Engineer: A tryptophan on this L-fucosyltransferase from Bdelloidea touches all three helices of a 76-residue minibinder.

The target is: MNRSTTTCVGIHIRRGDFLLVRRASSDQYILNAMNHFVSKYHLVRFIIATDDKSYCRKLFNKRNDVIFTPNSFSAAHDLTVLTLCDHLIITVGTFGWWGAFLNNKTGEILTDSKADFSPIDVNCARDAYFPYWFSFLNHTI

The starting binder is: GLSEKEERAIRMARNLQPARYLLKRFKKKNKKNKKFQRLIDKLIELLEKYAKTHDPEIFVEAIEYAAAILDFMNEY

The predicted pose of the binder on its target:
Amino acid sequence: MNRSTTTCVGIHIRRGDFLLVRRASSDQYILNAMNHFVSKYHLVRFIIATDDKSYCRKLFNKRNDVIFTPNSFSAAHDLTVLTLCDHLIITVGTFGWWGAFLNNKTGEILTDSKADFSPIDVNCARDAYFPYWFSFLNHTI
Amino acid sequence: GLSEKEERAIRMARNLQPARYLLKRFKKKNKKNKKFQRLIDKLIELLEKYAKTHDPEIFVEAIEYAAAILDFMNEY
């Protein structure tokens, strides 16, 4: 159900192998990013696509404004969900980045400020990897 | 002014370079896999076509190729 005042914010959270190699986004970043949307928009609902639902259920256990994509969804289904949200919160990783790049709305794309991807070549920088409509949370958390 | 679809297409068309950089990295990690190389090339083609046409069928196809590439790279 989509109402004129309800705001849909998709979140992609990658944790799996990132905990050891690329460092996953912190709880604090995720919660601060969610607070940004709750404080700015009316009736915010979050849709979570993640490789670690156990972690996310613990993180969000006191909330009534979060739902998860079904376990039966493929990567393409989850990516499609992200492209349809009004706004996105993405974490470290490329799947969320593609959901945001292909997002077909004009809302905010909020990105972890430590999302320095490994360079594809030595001349790549943050502004080369992130389009101008991607925003970074001003905190370095 | 421009419609939302046109605004998004212009935005993407002017800013495909970040997507190209990321896709070059994926190709570099998989130089010998000809099928994967073609998937990457096809996605770039689809993104360029979508930026020009706003065709929703091209957009859906681009999502499918992006998802297949990300799944191959274990990037979910």

Analyst: That is target W98. Structures and outcomes here are all computed, with nothing measured. Substitutions are always in the binder, and residues numbered above 76 are always the target's.

Engineer: What do R8->E, F59->Q and L70->A do?

Analyst: Together they are predicted to be neutral, and are not kept. Binder Q59 gains a hydrogen bond to the L102 backbone, but E8 lets go of N104 and K105, and A70 gives up most of leucine's packing against T94, F95 and W98. Gains and losses may cancel.

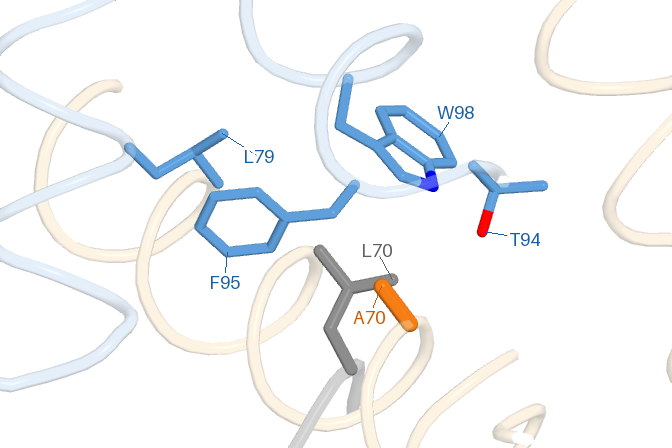
L70->A beside target L79, T94, F95 and W98, with the old side chain gray, the new orange and target residues blue. Throughout, dashed lines are the polar contacts of just the one model drawn; a bond that most other predictions lack is treated as absent in the text.

Engineer: And M12->F, L22->I and N74->G?

Analyst: This variant ranks better and becomes the parent sequence. In helix 1, F12 rests against F101, perhaps a favorable aromatic pairing, while I22 retains only W97. In the binder's tail, G74 preserves the backbone hydrogen bond to target R14. No substitution can be credited alone.

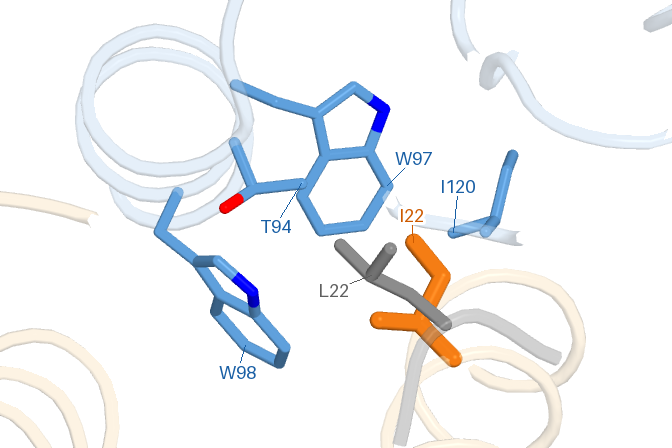
L22->I beside target T94, W97, W98 and I120.

Engineer: What about E4->D, F12->M and L70->I?

Analyst: Predicted binding is much weaker. The binder's shorter D4 only grazes T106, M12 meets F101 without a ring, and I70 loses T94. Poorer fit at several places may add up.

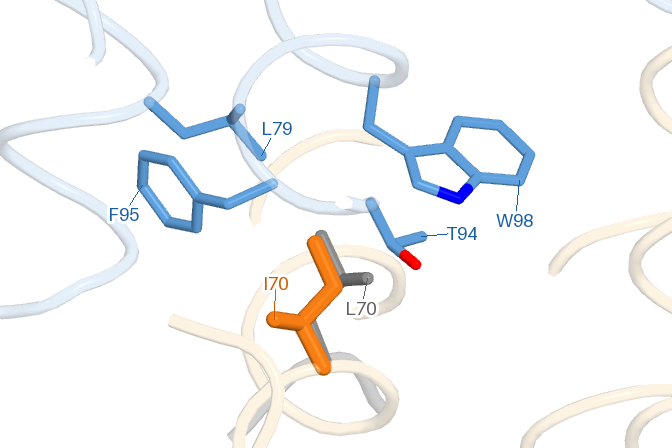
L70->I beside target L79, T94, F95 and W98.

Engineer: How do F12->Y, L23->Q and F59->E fare?

Analyst: They are predicted to be strongly deleterious, and the binder cannot be placed reliably. The old side chains touched F101, W98 and L102 respectively, so adding polarity at all three plausibly spoils a hydrophobic surface.

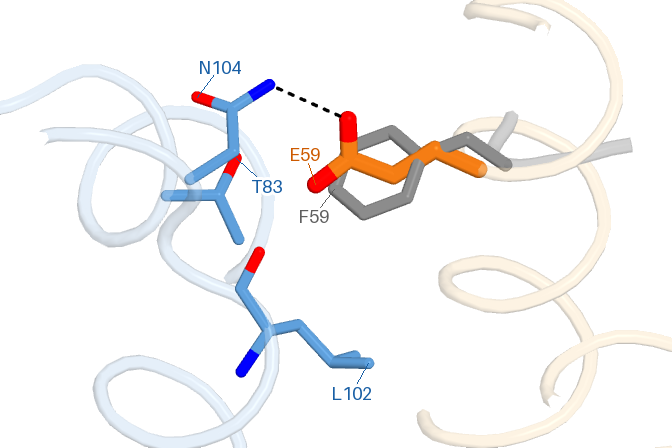
F59->E with target T83, L102 and N104.

Engineer: F36->L alone?

Analyst: It ranks worse. Neither side chain at this helix 2 position holds a contact with the target, so the interface offers no explanation.

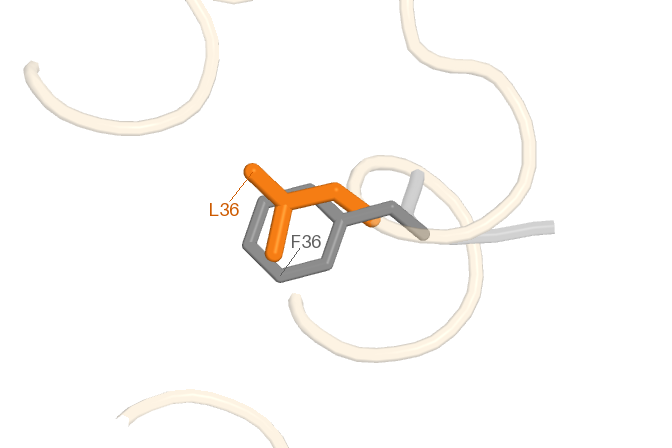
F36->L, with no target residue near enough to draw.

Engineer: What does F59->H do?

Analyst: It is predicted to be beneficial and joins the parent sequence. On helix 3, phenylalanine lay against T83, L102 and N104. Histidine stays against N104 and hydrogen-bonds to the L102 backbone, suggesting that this spot suits a ring with a polar group.

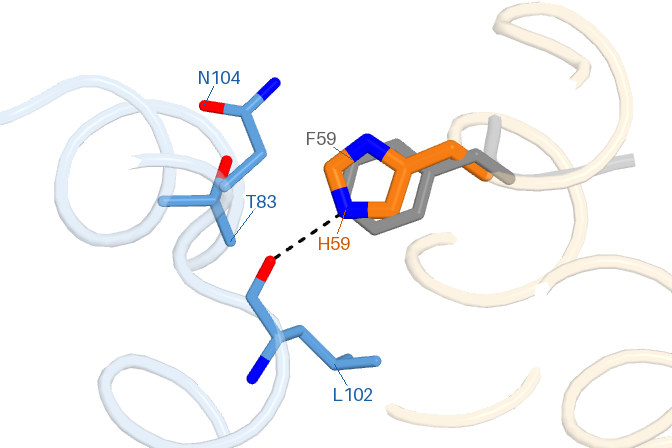
F59->H beside target T83, L102 and N104.

Engineer: And N15->I, P18->Y and L47->I?

Analyst: That variant ranks far worse. Binder I15 trades Y132 for F101, the bulky Y18 leaves W97 while reaching F101 and F130, and I47 loses W98. Withdrawing from both tryptophans may outweigh the new contacts.

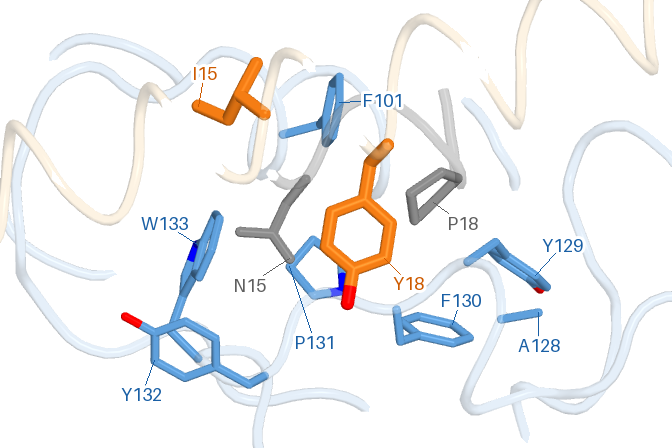
P18->Y and N15->I beside target F101 and A128 through W133.

Engineer: What happens with G74->P?

Analyst: Predicted binding is far weaker. The backbone bond to target R14 survives, but binder Y76 loses its bond to the backbone of target F73. Proline may restrict a tail conformation that glycine and asparagine both allow.

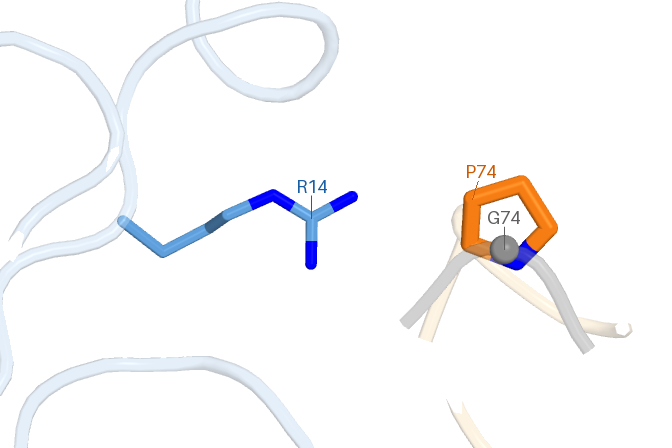
G74->P beside target R14.

Engineer: How about A19->S, K29->V and A67->L?

Analyst: They rank much worse. Binder S19 loses W98, V29 swaps a hydrogen bond to the P119 backbone for contact with I120, and L67 reaches beyond target A75 and A76 to L79. The binder shifts, possibly because leucine needs more room than alanine.

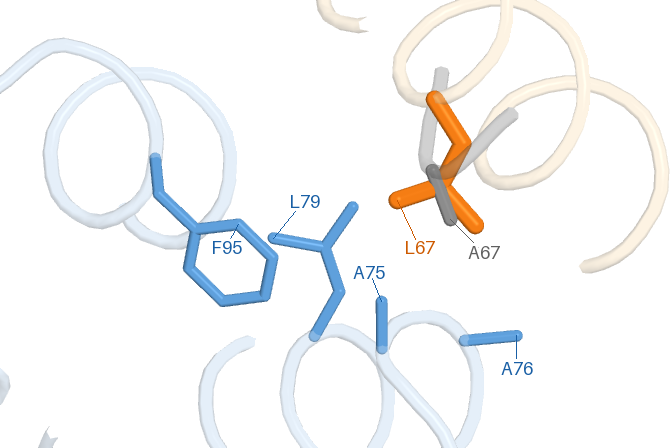
A67->L beside target A75, A76, L79 and F95.

Engineer: And A19->T, A67->E and E75->A?

Analyst: The combination is predicted to be strongly deleterious. Binder T19 loses W98, and E67 puts a charge against target A76. Binder A75 gives up the salt bridge to target R14 and the hydrogen bonds to T94. The binder again shifts, hinting that its positions 19 and 67 are tight fits.

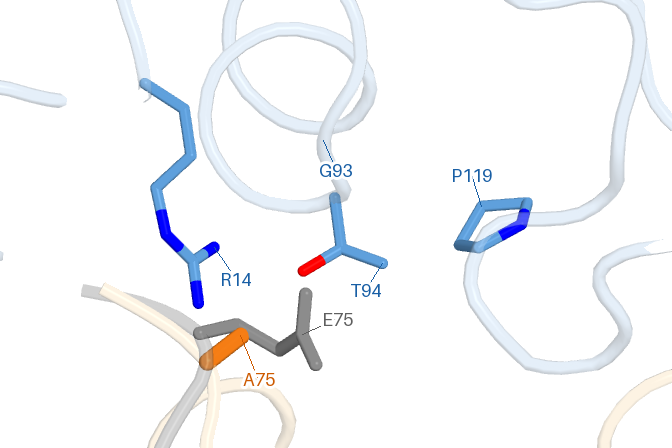
E75->A beside target R14, G93, T94 and P119.

Engineer: What of F12->L, Y50->W and Y76->W?

Analyst: Predicted binding is about unchanged, so the parent sequence stays. Binder L12 still meets F101, W50 reaches L102, and W76 still touches F95 and hydrogen-bonds to D78. That packing may offset the loss of binder E75's salt bridge.

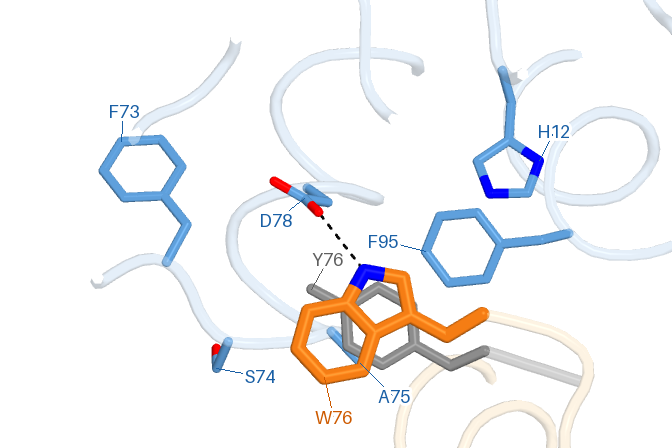
Y76->W beside target H12, F73, S74, A75, D78 and F95.

Engineer: What do N15->G, Y21->N and I58->V do?

Analyst: Predicted binding is stronger, and all three enter the parent sequence. Binder N21 exchanges tyrosine's contacts with I120 and D121 for a hydrogen bond to the A128 backbone. G15 sheds its packing against Y132 and W133, and position 58 remains off the interface. Smaller side chains may let helix 1 settle against this stretch, though their effects are not separated.

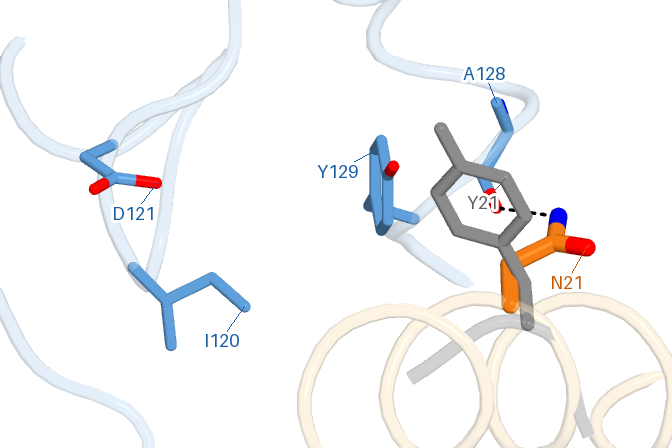
Y21->N beside target I120, D121, A128 and Y129.

Engineer: I22->F by itself?

Analyst: It is predicted to be neutral and is not kept. The ring adds T94 and F117 to isoleucine's W97 and Y129, so the smaller hydrophobic residue apparently suffices.

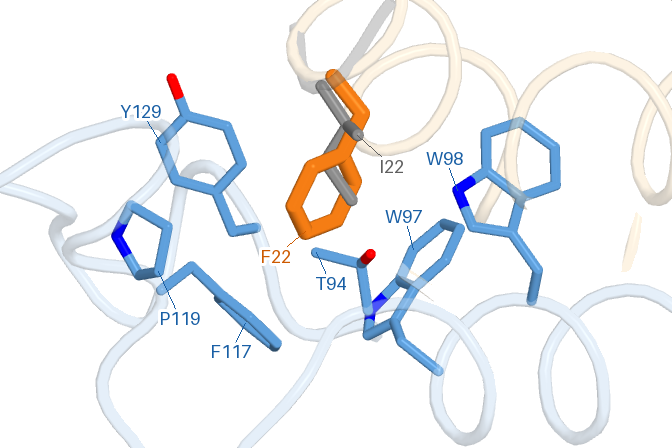
I22->F beside target T94, W97, W98, F117, P119 and Y129.

Engineer: How do E7->D, R11->Y and L23->A fare?

Analyst: They rank worse. Binder Y11 keeps W133 but lacks arginine's hydrogen bonds to the T106 and G107 backbone. The shortened D7 and A23 no longer reach T106 and W98 respectively. Any of these losses could contribute.

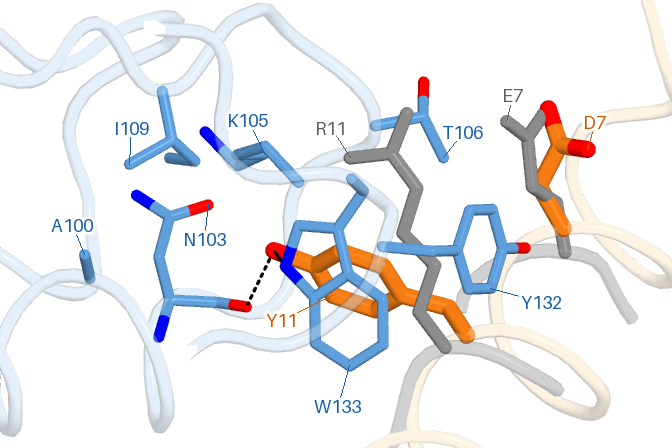
R11->Y and E7->D near target K105, T106, Y132 and W133.

Engineer: And F26->Y?

Analyst: It ranks about level, leaving the parent sequence unchanged. Phenylalanine leaned on T94, whereas tyrosine hydrogen-bonds to T94 and W98. Binder E75 loses its own bonds to T94, so this may be an even exchange.

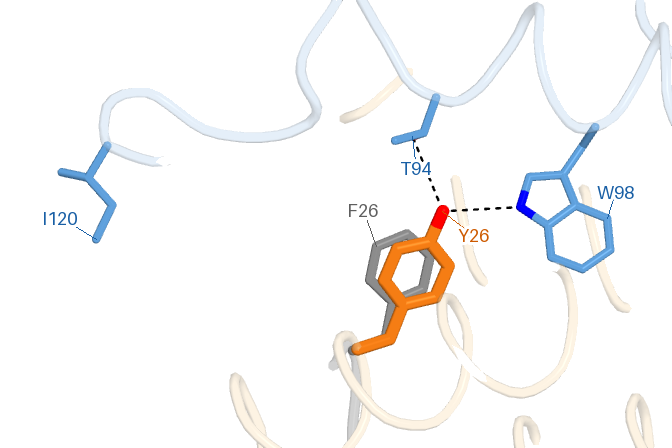
F26->Y beside target T94, W98 and I120.

Engineer: What about R8->E, R11->L and L43->M?

Analyst: They are predicted to be deleterious. Binder M43 preserves the W98 contact, but E8 leaves N104, and L11 touches Y132 with no side-chain donor for the T106 and G107 backbone. A looser hold on that loop is a likely cause.

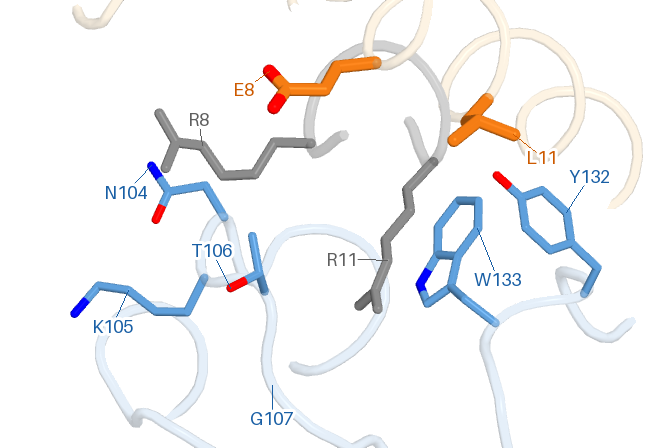
R11->L and R8->E beside target N104 through G107, Y132 and W133.

Engineer: What does E75->L do?

Analyst: Predicted binding is essentially unchanged, and the substitution is not kept. The backbone bond to target R14 remains, while the salt bridge and the bonds to T94 vanish. Those polar contacts may only just repay the cost of stripping water from glutamate.

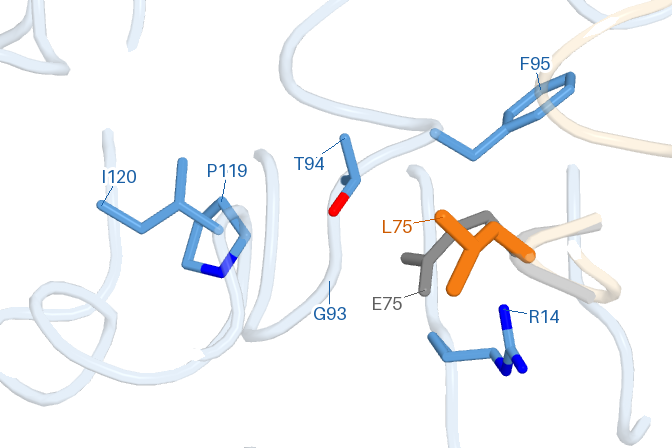
E75->L beside target R14, G93, T94, F95, P119 and I120.

Engineer: And E7->N, R14->E and L23->Q?

Analyst: The variant is predicted to be neutral, so the parent sequence stands. Binder E14 loses Y132, but N7 still meets T106 and Q23 still lies against W98. Glutamine may be long enough to stand in for leucine here.

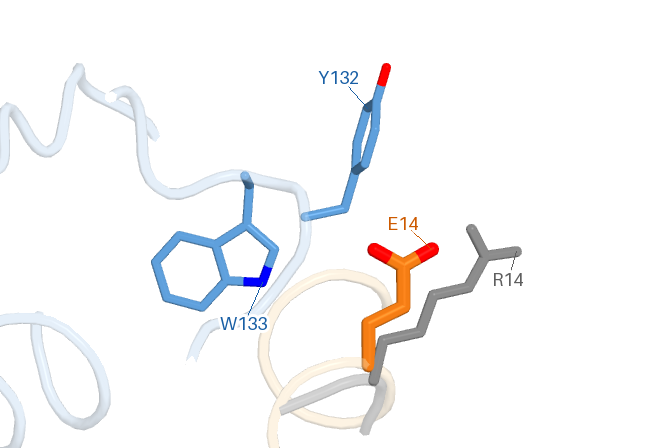
Binder R14->E beside target Y132 and W133.

Engineer: Which design is best overall?

Analyst: The one carrying M12->F, N15->G, Y21->N, L22->I, I58->V, F59->H and N74->G. It ranks far better than the start, with a confidently predicted interface.

Its sequence is: GLSEKEERAIRFARGLQPARNILKRFKKKNKKNKKFQRLIDKLIELLEKYAKTHDPEVHVEAIEYAAAILDFMGEY

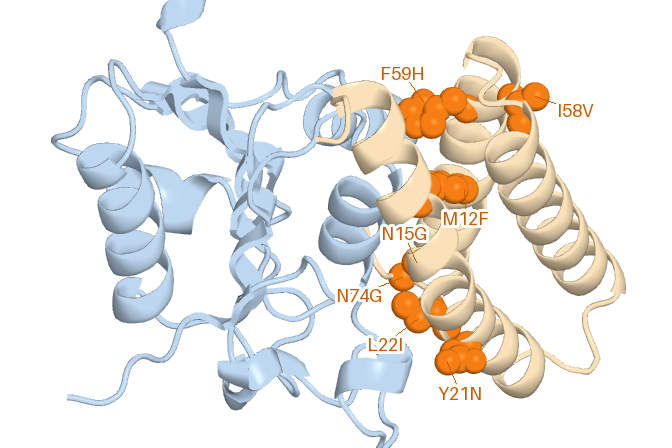
The final complex, target pale blue and binder pale orange, with side chains that differ from the start as orange spheres.

Engineer: What does this target want from a binder?

Analyst: The predictions favor a hydrophobic face over target W97, W98 and F101, supplied by binder F12, A19, I22, L23, L43, L47 and L70. Around it, they favor side chains that hydrogen-bond to the target's backbone: binder R11, N21 and H59, of which only H59 shows its benefit in isolation. In the binder's tail, they favor a flexible G74 beside target R14 and an aromatic residue at 76 that can bond to D78, while the charge at 75 appears dispensable.

They disfavor proline at binder position 74 and leucine at 36. With less certainty, because the substitutions come in groups, they also disfavor enlarging binder A19 or A67, putting a bulky ring at 18, replacing R11, or making several hydrophobic contact residues polar at once. Extra contacts alone, as at binder positions 22 and 26, need not strengthen predicted binding.